A tryptophan on a helix of the target, a bacterial PIN domain-containing protein, marks the binding site. Aliphatic and aromatic side chains make up much of the remaining surface, alongside a polar loop bearing histidine, arginine and aspartate.

Target sequence: MFLLDTHTLIWFLDNDSRLPPSTKEQIESAESVFVSIVSLWEIAIKINIGKLTLKTDFQAIEQNLVTQDISILPIDITAIKVYLDLPLHHRDPFDRIIIAQSIDLDLTIVSGDLQFDAYPVTRLWNI

The binder is a nanobody (VHH), and it starts as: EVQLVESGGGLVQPGRSLTLSCAASGFTFGIIPATWYRQAPGKQRELVAFIFGEIPVYADSVKGRFTISRDNAKNSIYLQMNSLRPEDTALYYCAADVPDPDDDDDYLLYWGQGTQVTVSS

Folding the sequences together gives this model.
Amino acid sequence: MFLLDTHTLIWFLDNDSRLPPSTKEQIESAESVFVSIVSLWEIAIKINIGKLTLKTDFQAIEQNLVTQDISILPIDITAIKVYLDLPLHHRDPFDRIIIAQSIDLDLTIVSGDLQFDAYPVTRLWNI
Amino acid sequence: EVQLVESGGGLVQPGRSLTLSCAASGFTFGIIPATWYRQAPGKQRELVAFIFGEIPVYADSVKGRFTISRDNAKNSIYLQMNSLRPEDTALYYCAADVPDPDDDDDYLLYWGQGTQVTVSS
Repeated sequence: MFLLDTHTLIWFLDNDSRLPPSTKEQIESAESVFVSIVSLWEIAIKINIGKLTLKTDFQAIEQNLVTQDISILPIDITAIKVYLDLPLHHRDPFDRIIIAQSIDLDLTIVSGDLQFDAYPVTRLWNI
Repeated sequence: EVQLVESGGGLVQPGRSLTLSCAASGFTFGIIPATWYRQAPGKQRELVAFIFGEIPVYADSVKGRFTISRDNAKNSIYLQMNSLRPEDTALYYCAADVPDPDDDDDYLLYWGQGTQVTVSS
């Protein structure tokens, strides 16, 4: 069961070559793929301030996720308890919530960010 | 200097309401995650409510009765507490993960001093 980080989600939706083909194939063949609601929030902020342009219309993202059989994870109290106890500080609060959800739900994070390896998570990134 | 200052606590009767506020100085809340905790005498500190951007999360014991909100114009976080019960009696703390001024890659957890809420008939 996979949890995409924000960059992986963006690259997957845009069919961006920065997402390695082998990793993209694993996402497409996976039984269950999740994204966090905080990734959608981060995307919306970055679009609003002009830091991100998606090929896909933001308002169509939910339908695109349904079409790709990707589920949106809400934040719940158990994930927040994990977030508050994370042993390492991390720069990005969006990433810290995603890490907490991965730990709480025992999901494999799909991310090219090596900093995730400092946490008790399983990370997938096949070049 | 980063400070979080809680206010709005007091003595109230069961079934009444209070609004707690947490004013920040030395940083801007923006979308920074913020948390309300409480600690009753002789008990462990427990999470009450969390807000990240506009996404609220509540402990089961307060869901439907308490509302966390953010007012960036006042650089403040609020906790609206309705239908108060004696078991809500506690010292209520605000906390936030604030970007570390000495390390652009990290966050520091800051706490306020707390505000007392006492619910008694």

At the outset, the tryptophan, Trp41, lies against Glu54 of the binder's CDR2. Binder Phe50, Phe52, Ile55 and Val57 cover largely hydrophobic surface, while CDR3 makes polar contacts with target Tyr83 and Arg91. Numbering is sequential along each chain and follows no antibody scheme.

Every structure and outcome here comes from computation, not from an assay. Each mutant is made from the working design, the best so far, and compared with it.

## F52L in CDR2

The F52L mutant ranks lower than the starting design and is set aside. Binder Phe52 rests against target Val38, Pro93 and Phe94, whereas the leucine mutant cannot be placed reliably on the target. Leucine is also hydrophobic, so the size and flat shape of the ring probably matter.

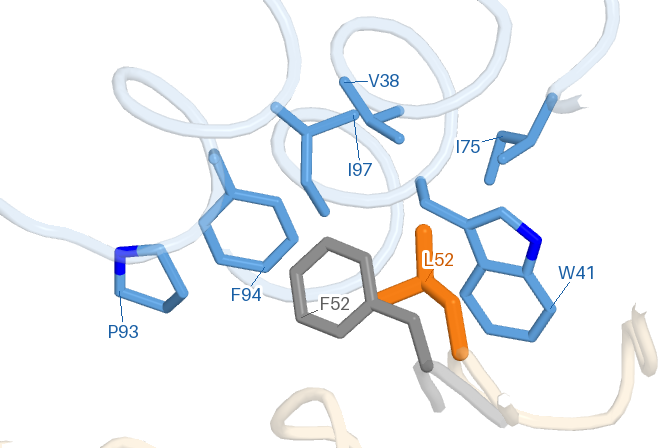
Close-up of F52L, with the old side chain in gray, the new one in orange and target residues, including Val38, Pro93 and Phe94, in blue. Here and below, any dashes link polar atoms that lie close in one sampled model; a bond that most other predictions lack is treated as absent in the text.

## P101E in CDR3

P101E leaves predicted affinity about the same. Neither proline nor glutamate makes a lasting contact with the target, which may explain why so different a side chain is tolerated. The working design keeps Pro101.

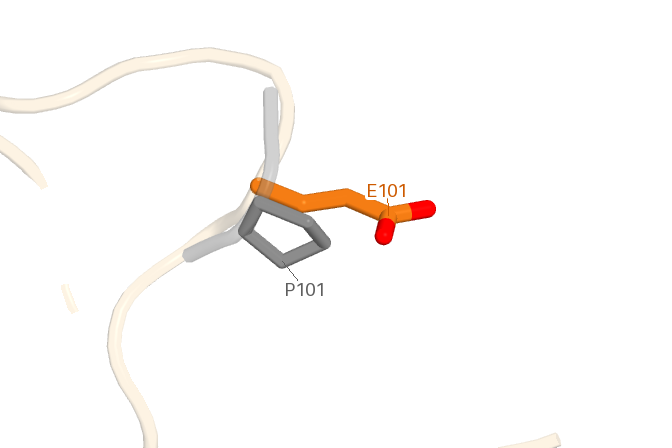
The P101E mutation, with no target residue near enough to be drawn.

## G53I in CDR2

G53I brings a predicted gain and enters the working design. Glycine only grazes target Trp41, but isoleucine packs against Trp41, Ile45 and Phe94, and binder Ile55 now meets Trp41 too. The added side chain appears to bury a hydrophobic patch that glycine leaves largely uncovered.

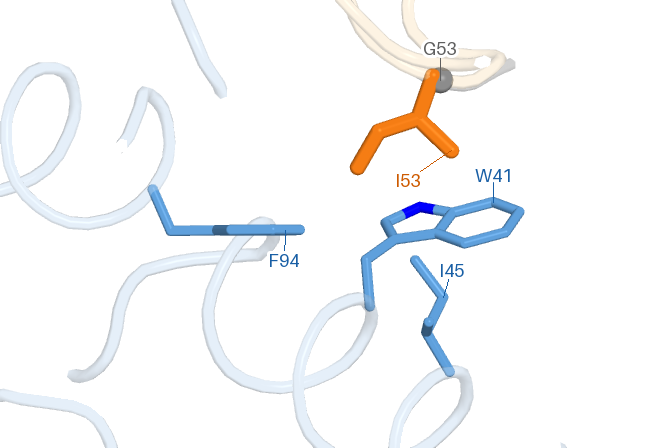
G53I beside target Trp41, Ile45 and Phe94.

## D106Y in CDR3

With D106Y, predicted affinity is higher, and the mutation is carried forward. The aspartate scarcely reaches target His90, while the tyrosine lies against it. Elsewhere, binder Asp97 gains a salt bridge to target Arg96, and the backbones of binder Tyr107 and target His89 form a hydrogen bond. The benefit may owe as much to this resettling of CDR3 as to the ring itself.

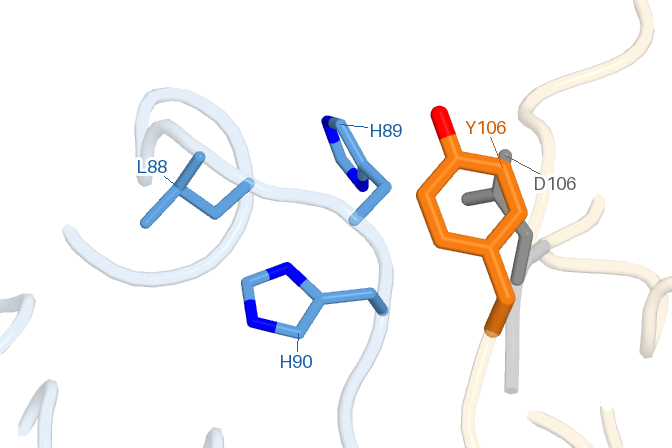
D106Y with target Leu88, His89 and His90.

## D105L in CDR3

D105L is predicted to destabilize the complex, so Asp105 stays. Its backbone forms a hydrogen bond with that of target Arg91, whereas leucine merely brushes target His90, Arg91 and Asp92. The salt bridge to Arg96 and the backbone bond to His89 also disappear, although binder Ile53 gains contact with target Ile45. Leucine has the same backbone groups as aspartate, so the losses suggest a shift in how the loop sits.

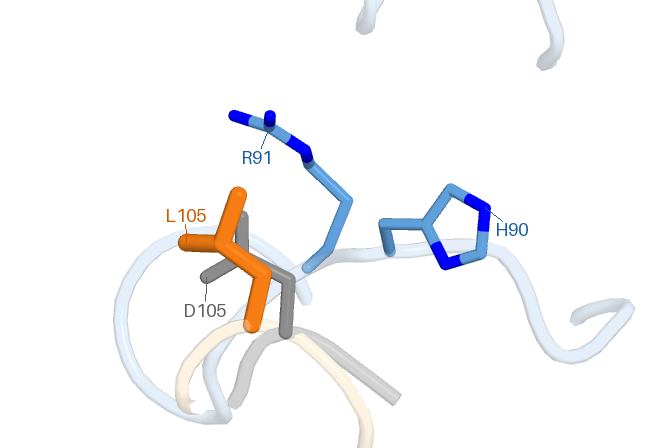
D105L near target His90 and Arg91.

## T35S in CDR1

T35S causes a large predicted loss and is discarded. Binder Thr35 makes only glancing contact with target Leu84, and serine holds no consistent contact. So small a difference does not explain the size of the effect. Threonine's branched side chain might help support the binder's own structure.

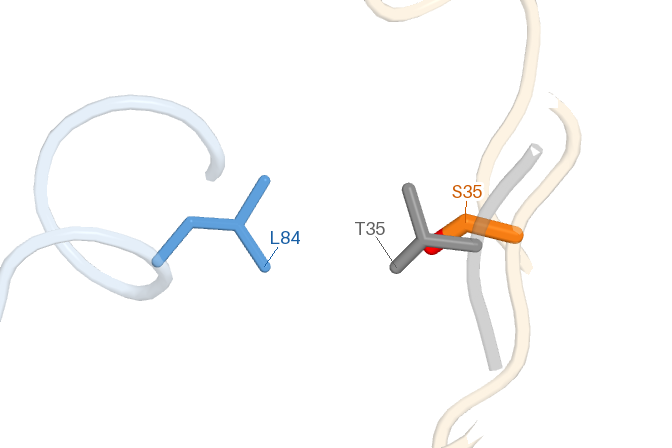
T35S and target Leu84.

## F52L in a new background

Made in the working design that now carries Ile53 and Tyr106, F52L ranks far lower. Phenylalanine here spans target Val38, Pro93, Phe94 and Ile97, of which leucine retains only Val38. Binder Ile53 picks up contact with target Ile45, but this apparently cannot make up for the reach of the ring. Phe52 is retained.

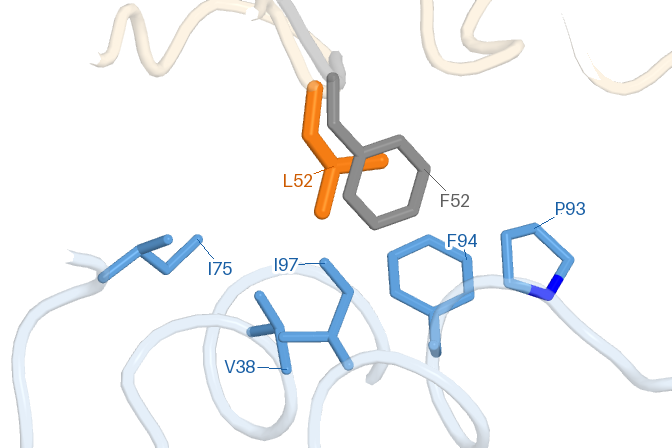
F52L among target Val38, Ile75, Pro93, Phe94 and Ile97.

## F50Y in CDR2

Predicted affinity is much lower for F50Y, and the working design is unchanged. Binder Phe50 sits against target Ile80, Tyr83 and Ile97; with tyrosine, no dependable arrangement of the complex emerges. The only addition is a hydroxyl group, which may lack room or may have to shed water without finding a hydrogen-bond partner.

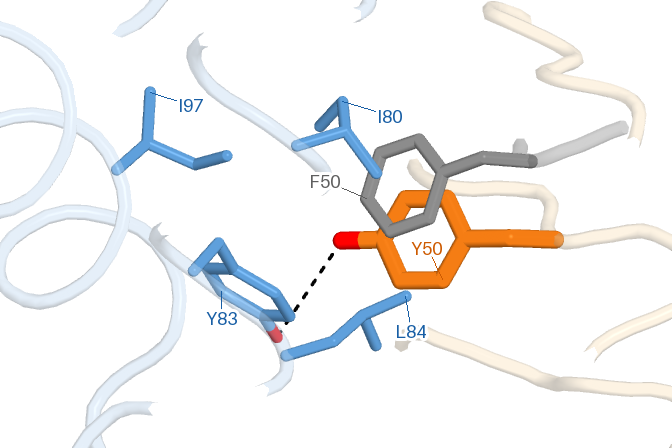
F50Y with target Ile80, Tyr83, Leu84 and Ile97.

## V57R in CDR2

V57R is predicted to destabilize the complex severely and is not kept. Valine lies along target Ile75, Asp76, Ile77 and Ile80. Arginine could in principle pair with Asp76, but the mutant's position on the target is too uncertain to assign contacts. A long, charged side chain probably suits the surrounding isoleucines poorly.

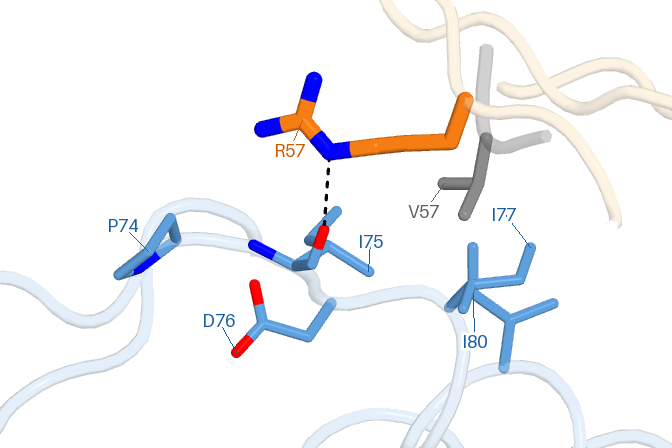
V57R alongside target Ile75, Asp76, Ile77 and Ile80.

## D97E in CDR3

The D97E mutant ranks higher and becomes the working design. Aspartate makes a hydrogen bond to target Tyr83 and a salt bridge to target Arg96. Glutamate preserves both and adds packing against Tyr83 and Leu88, so its extra methylene seems to improve the fit without sacrificing the polar pairing.

Some contacts are given up: binder Pro33 leaves target Tyr83, binder Tyr106 leaves target His90, and binder Tyr107 loses its backbone bond to target His89.

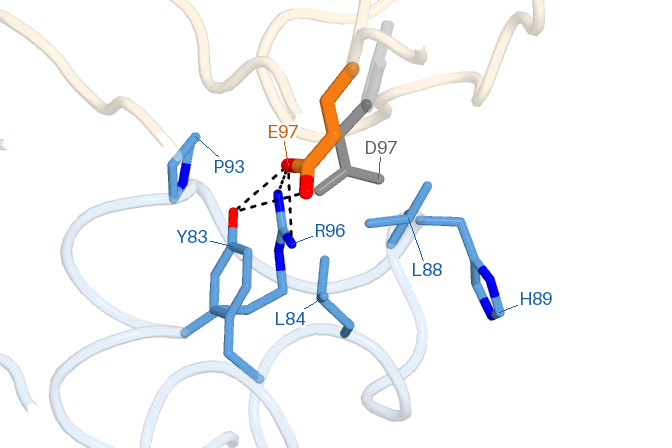
D97E with target residues including Tyr83, Leu88 and Arg96.

## T35F in CDR1

For T35F, predicted affinity is far lower, and Thr35 remains. Phenylalanine does pack against target Leu84, which threonine hardly reaches, and binder Asp105 gains a backbone hydrogen bond to target Arg91. However, binder Phe50 loses target Tyr83 and Ile97, and binder Glu97 loses target Leu88. The bulky ring may prop the surfaces apart, making its own contact at the expense of more valuable ones.

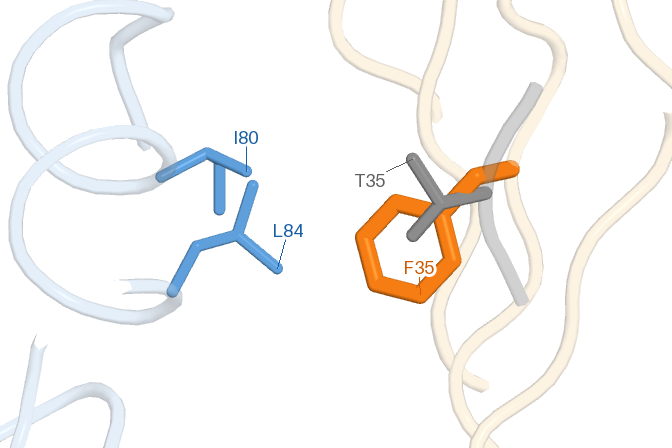
T35F next to target Ile80 and Leu84.

## I53L in CDR2

I53L gives a predicted loss and is dropped. Both isomers touch target Trp41 and Phe94, but leucine trades Ile45 for Val38, and binder Phe50 parts from target Ile97. Since size and hydrophobicity hardly change, the position of the branch is the likely cause.

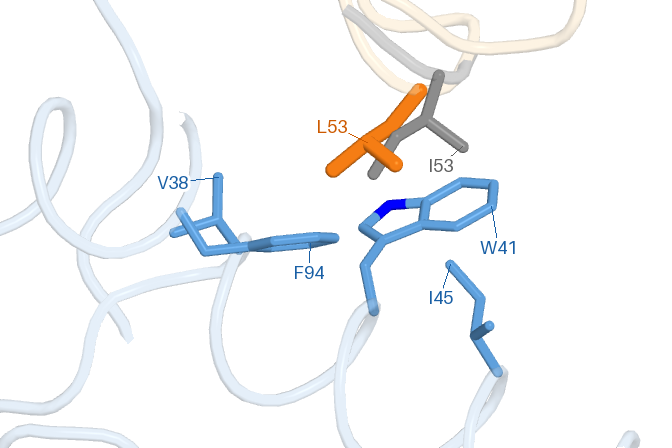
I53L among target Val38, Trp41, Ile45 and Phe94.

## E97L in CDR3

E97L ranks far below the working design, which keeps Glu97. Leucine still leans on target Tyr83, but forfeits the hydrogen bond to it, the salt bridge to Arg96 and the packing against Leu88. Binder Phe50 also loses target Ile97.

Binder Ile31, Pro33 and Tyr107 gain contact with target Phe94, Tyr83 and Arg91, respectively, yet this does not compensate. The carboxylate shared by aspartate and glutamate appears to be the key feature here.

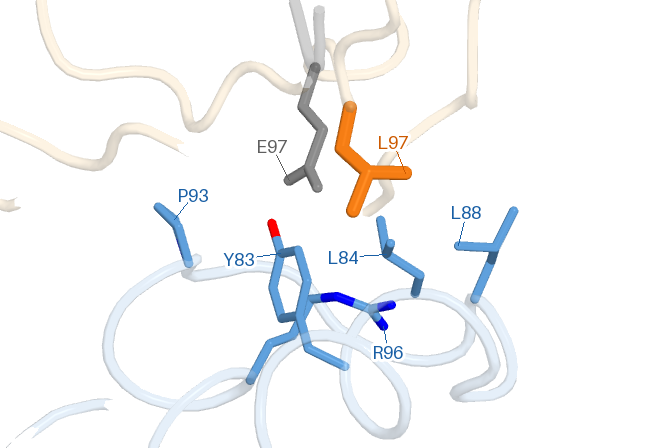
E97L with target residues including Tyr83, Leu88 and Arg96.

## Y106D in CDR3

Y106D, a return to the starting residue, makes no clear difference to predicted affinity. By this stage the tyrosine rests on target His89, and aspartate keeps that contact while adding a hydrogen bond to it. Tyrosine's earlier advantage thus seems to depend on context, perhaps because contacts that came with it were lost on adopting Glu97. Tyr106 stays in the working design.

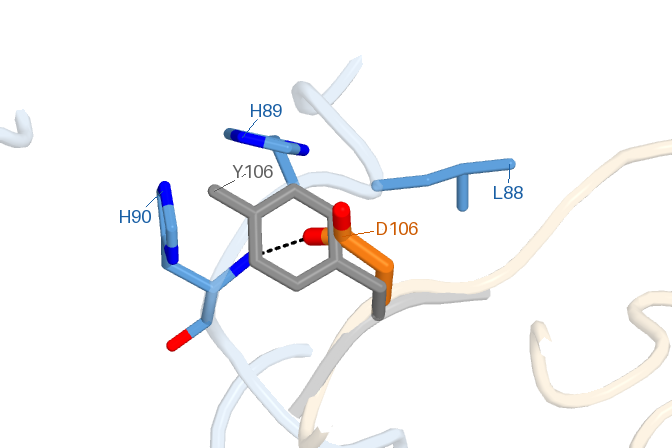
Y106D beside target Leu88, His89 and His90.

## I53D in CDR2

With I53D comes a large predicted loss, so Ile53 is kept. Isoleucine covers target Trp41, Ile45 and Phe94, while the aspartate mutant has no trustworthy modelled position. Burying a carboxylate against these nonpolar side chains would probably strip it of water with little in return.

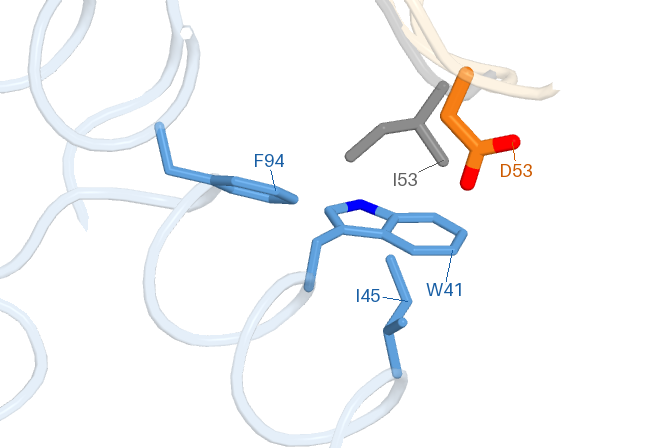
I53D laid onto the earlier design's pose, with target Trp41, Ile45 and Phe94.

## F52D in CDR2

F52D lowers predicted affinity sharply and is not adopted. It removes the ring that meets target Val38, Pro93 and Phe94, and the complex can no longer be modelled with confidence. Aspartate presumably combines the penalty of a smaller side chain, seen with leucine, with that of a charge on hydrophobic surface.

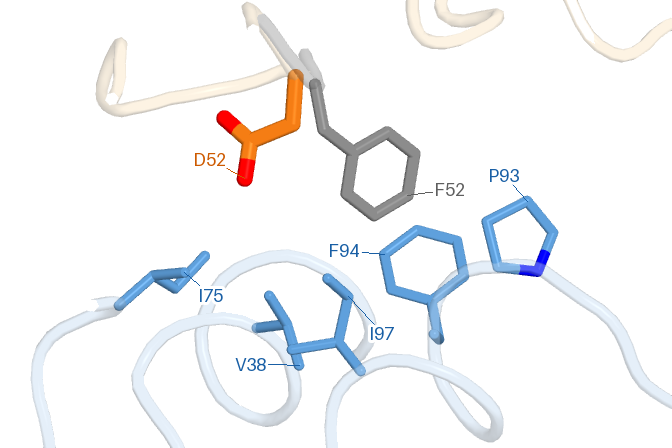
F52D laid onto the earlier design's pose, with target residues including Val38, Pro93 and Phe94.

## The final design and the target's preferences

The best design carries G53I, D97E and D106Y, and it ranks far higher than the start, with a confidently predicted interface.

Final sequence: EVQLVESGGGLVQPGRSLTLSCAASGFTFGIIPATWYRQAPGKQRELVAFIFIEIPVYADSVKGRFTISRDNAKNSIYLQMNSLRPEDTALYYCAAEVPDPDDDDYYLLYWGQGTQVTVSS

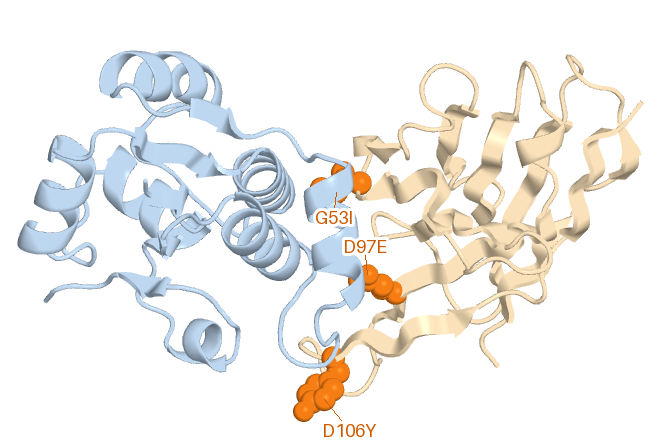
The whole final complex, with the target in pale blue, the binder in pale orange and the side chains that differ from the start as orange spheres.

The predictions favor a closely fitted hydrophobic CDR2. That means phenylalanine at binder position 50 against target Ile80, Tyr83 and Ile97, and another at 52 against Val38, Pro93 and Phe94. Isoleucine is the best residue tried at 53, facing target Trp41, Ile45 and Phe94, and a compact valine at 57 suits target Ile75, Ile77 and Ile80.

In CDR3, they favor an acid at 97 to pair with target Tyr83 and Arg96, with glutamate ahead of aspartate. Aspartate is preferred to leucine at 105, whereas 101 accepts proline or glutamate and, in the final background, 106 accepts tyrosine or aspartate.

They weigh against the charged residues tried at binder positions 52, 53 and 57, a hydroxyl on Phe50, a smaller side chain at 52 and removal of the carboxylate at 97. They also favor leaving binder Thr35 alone: despite its marginal contact, both the smaller serine and the larger phenylalanine bring large predicted losses.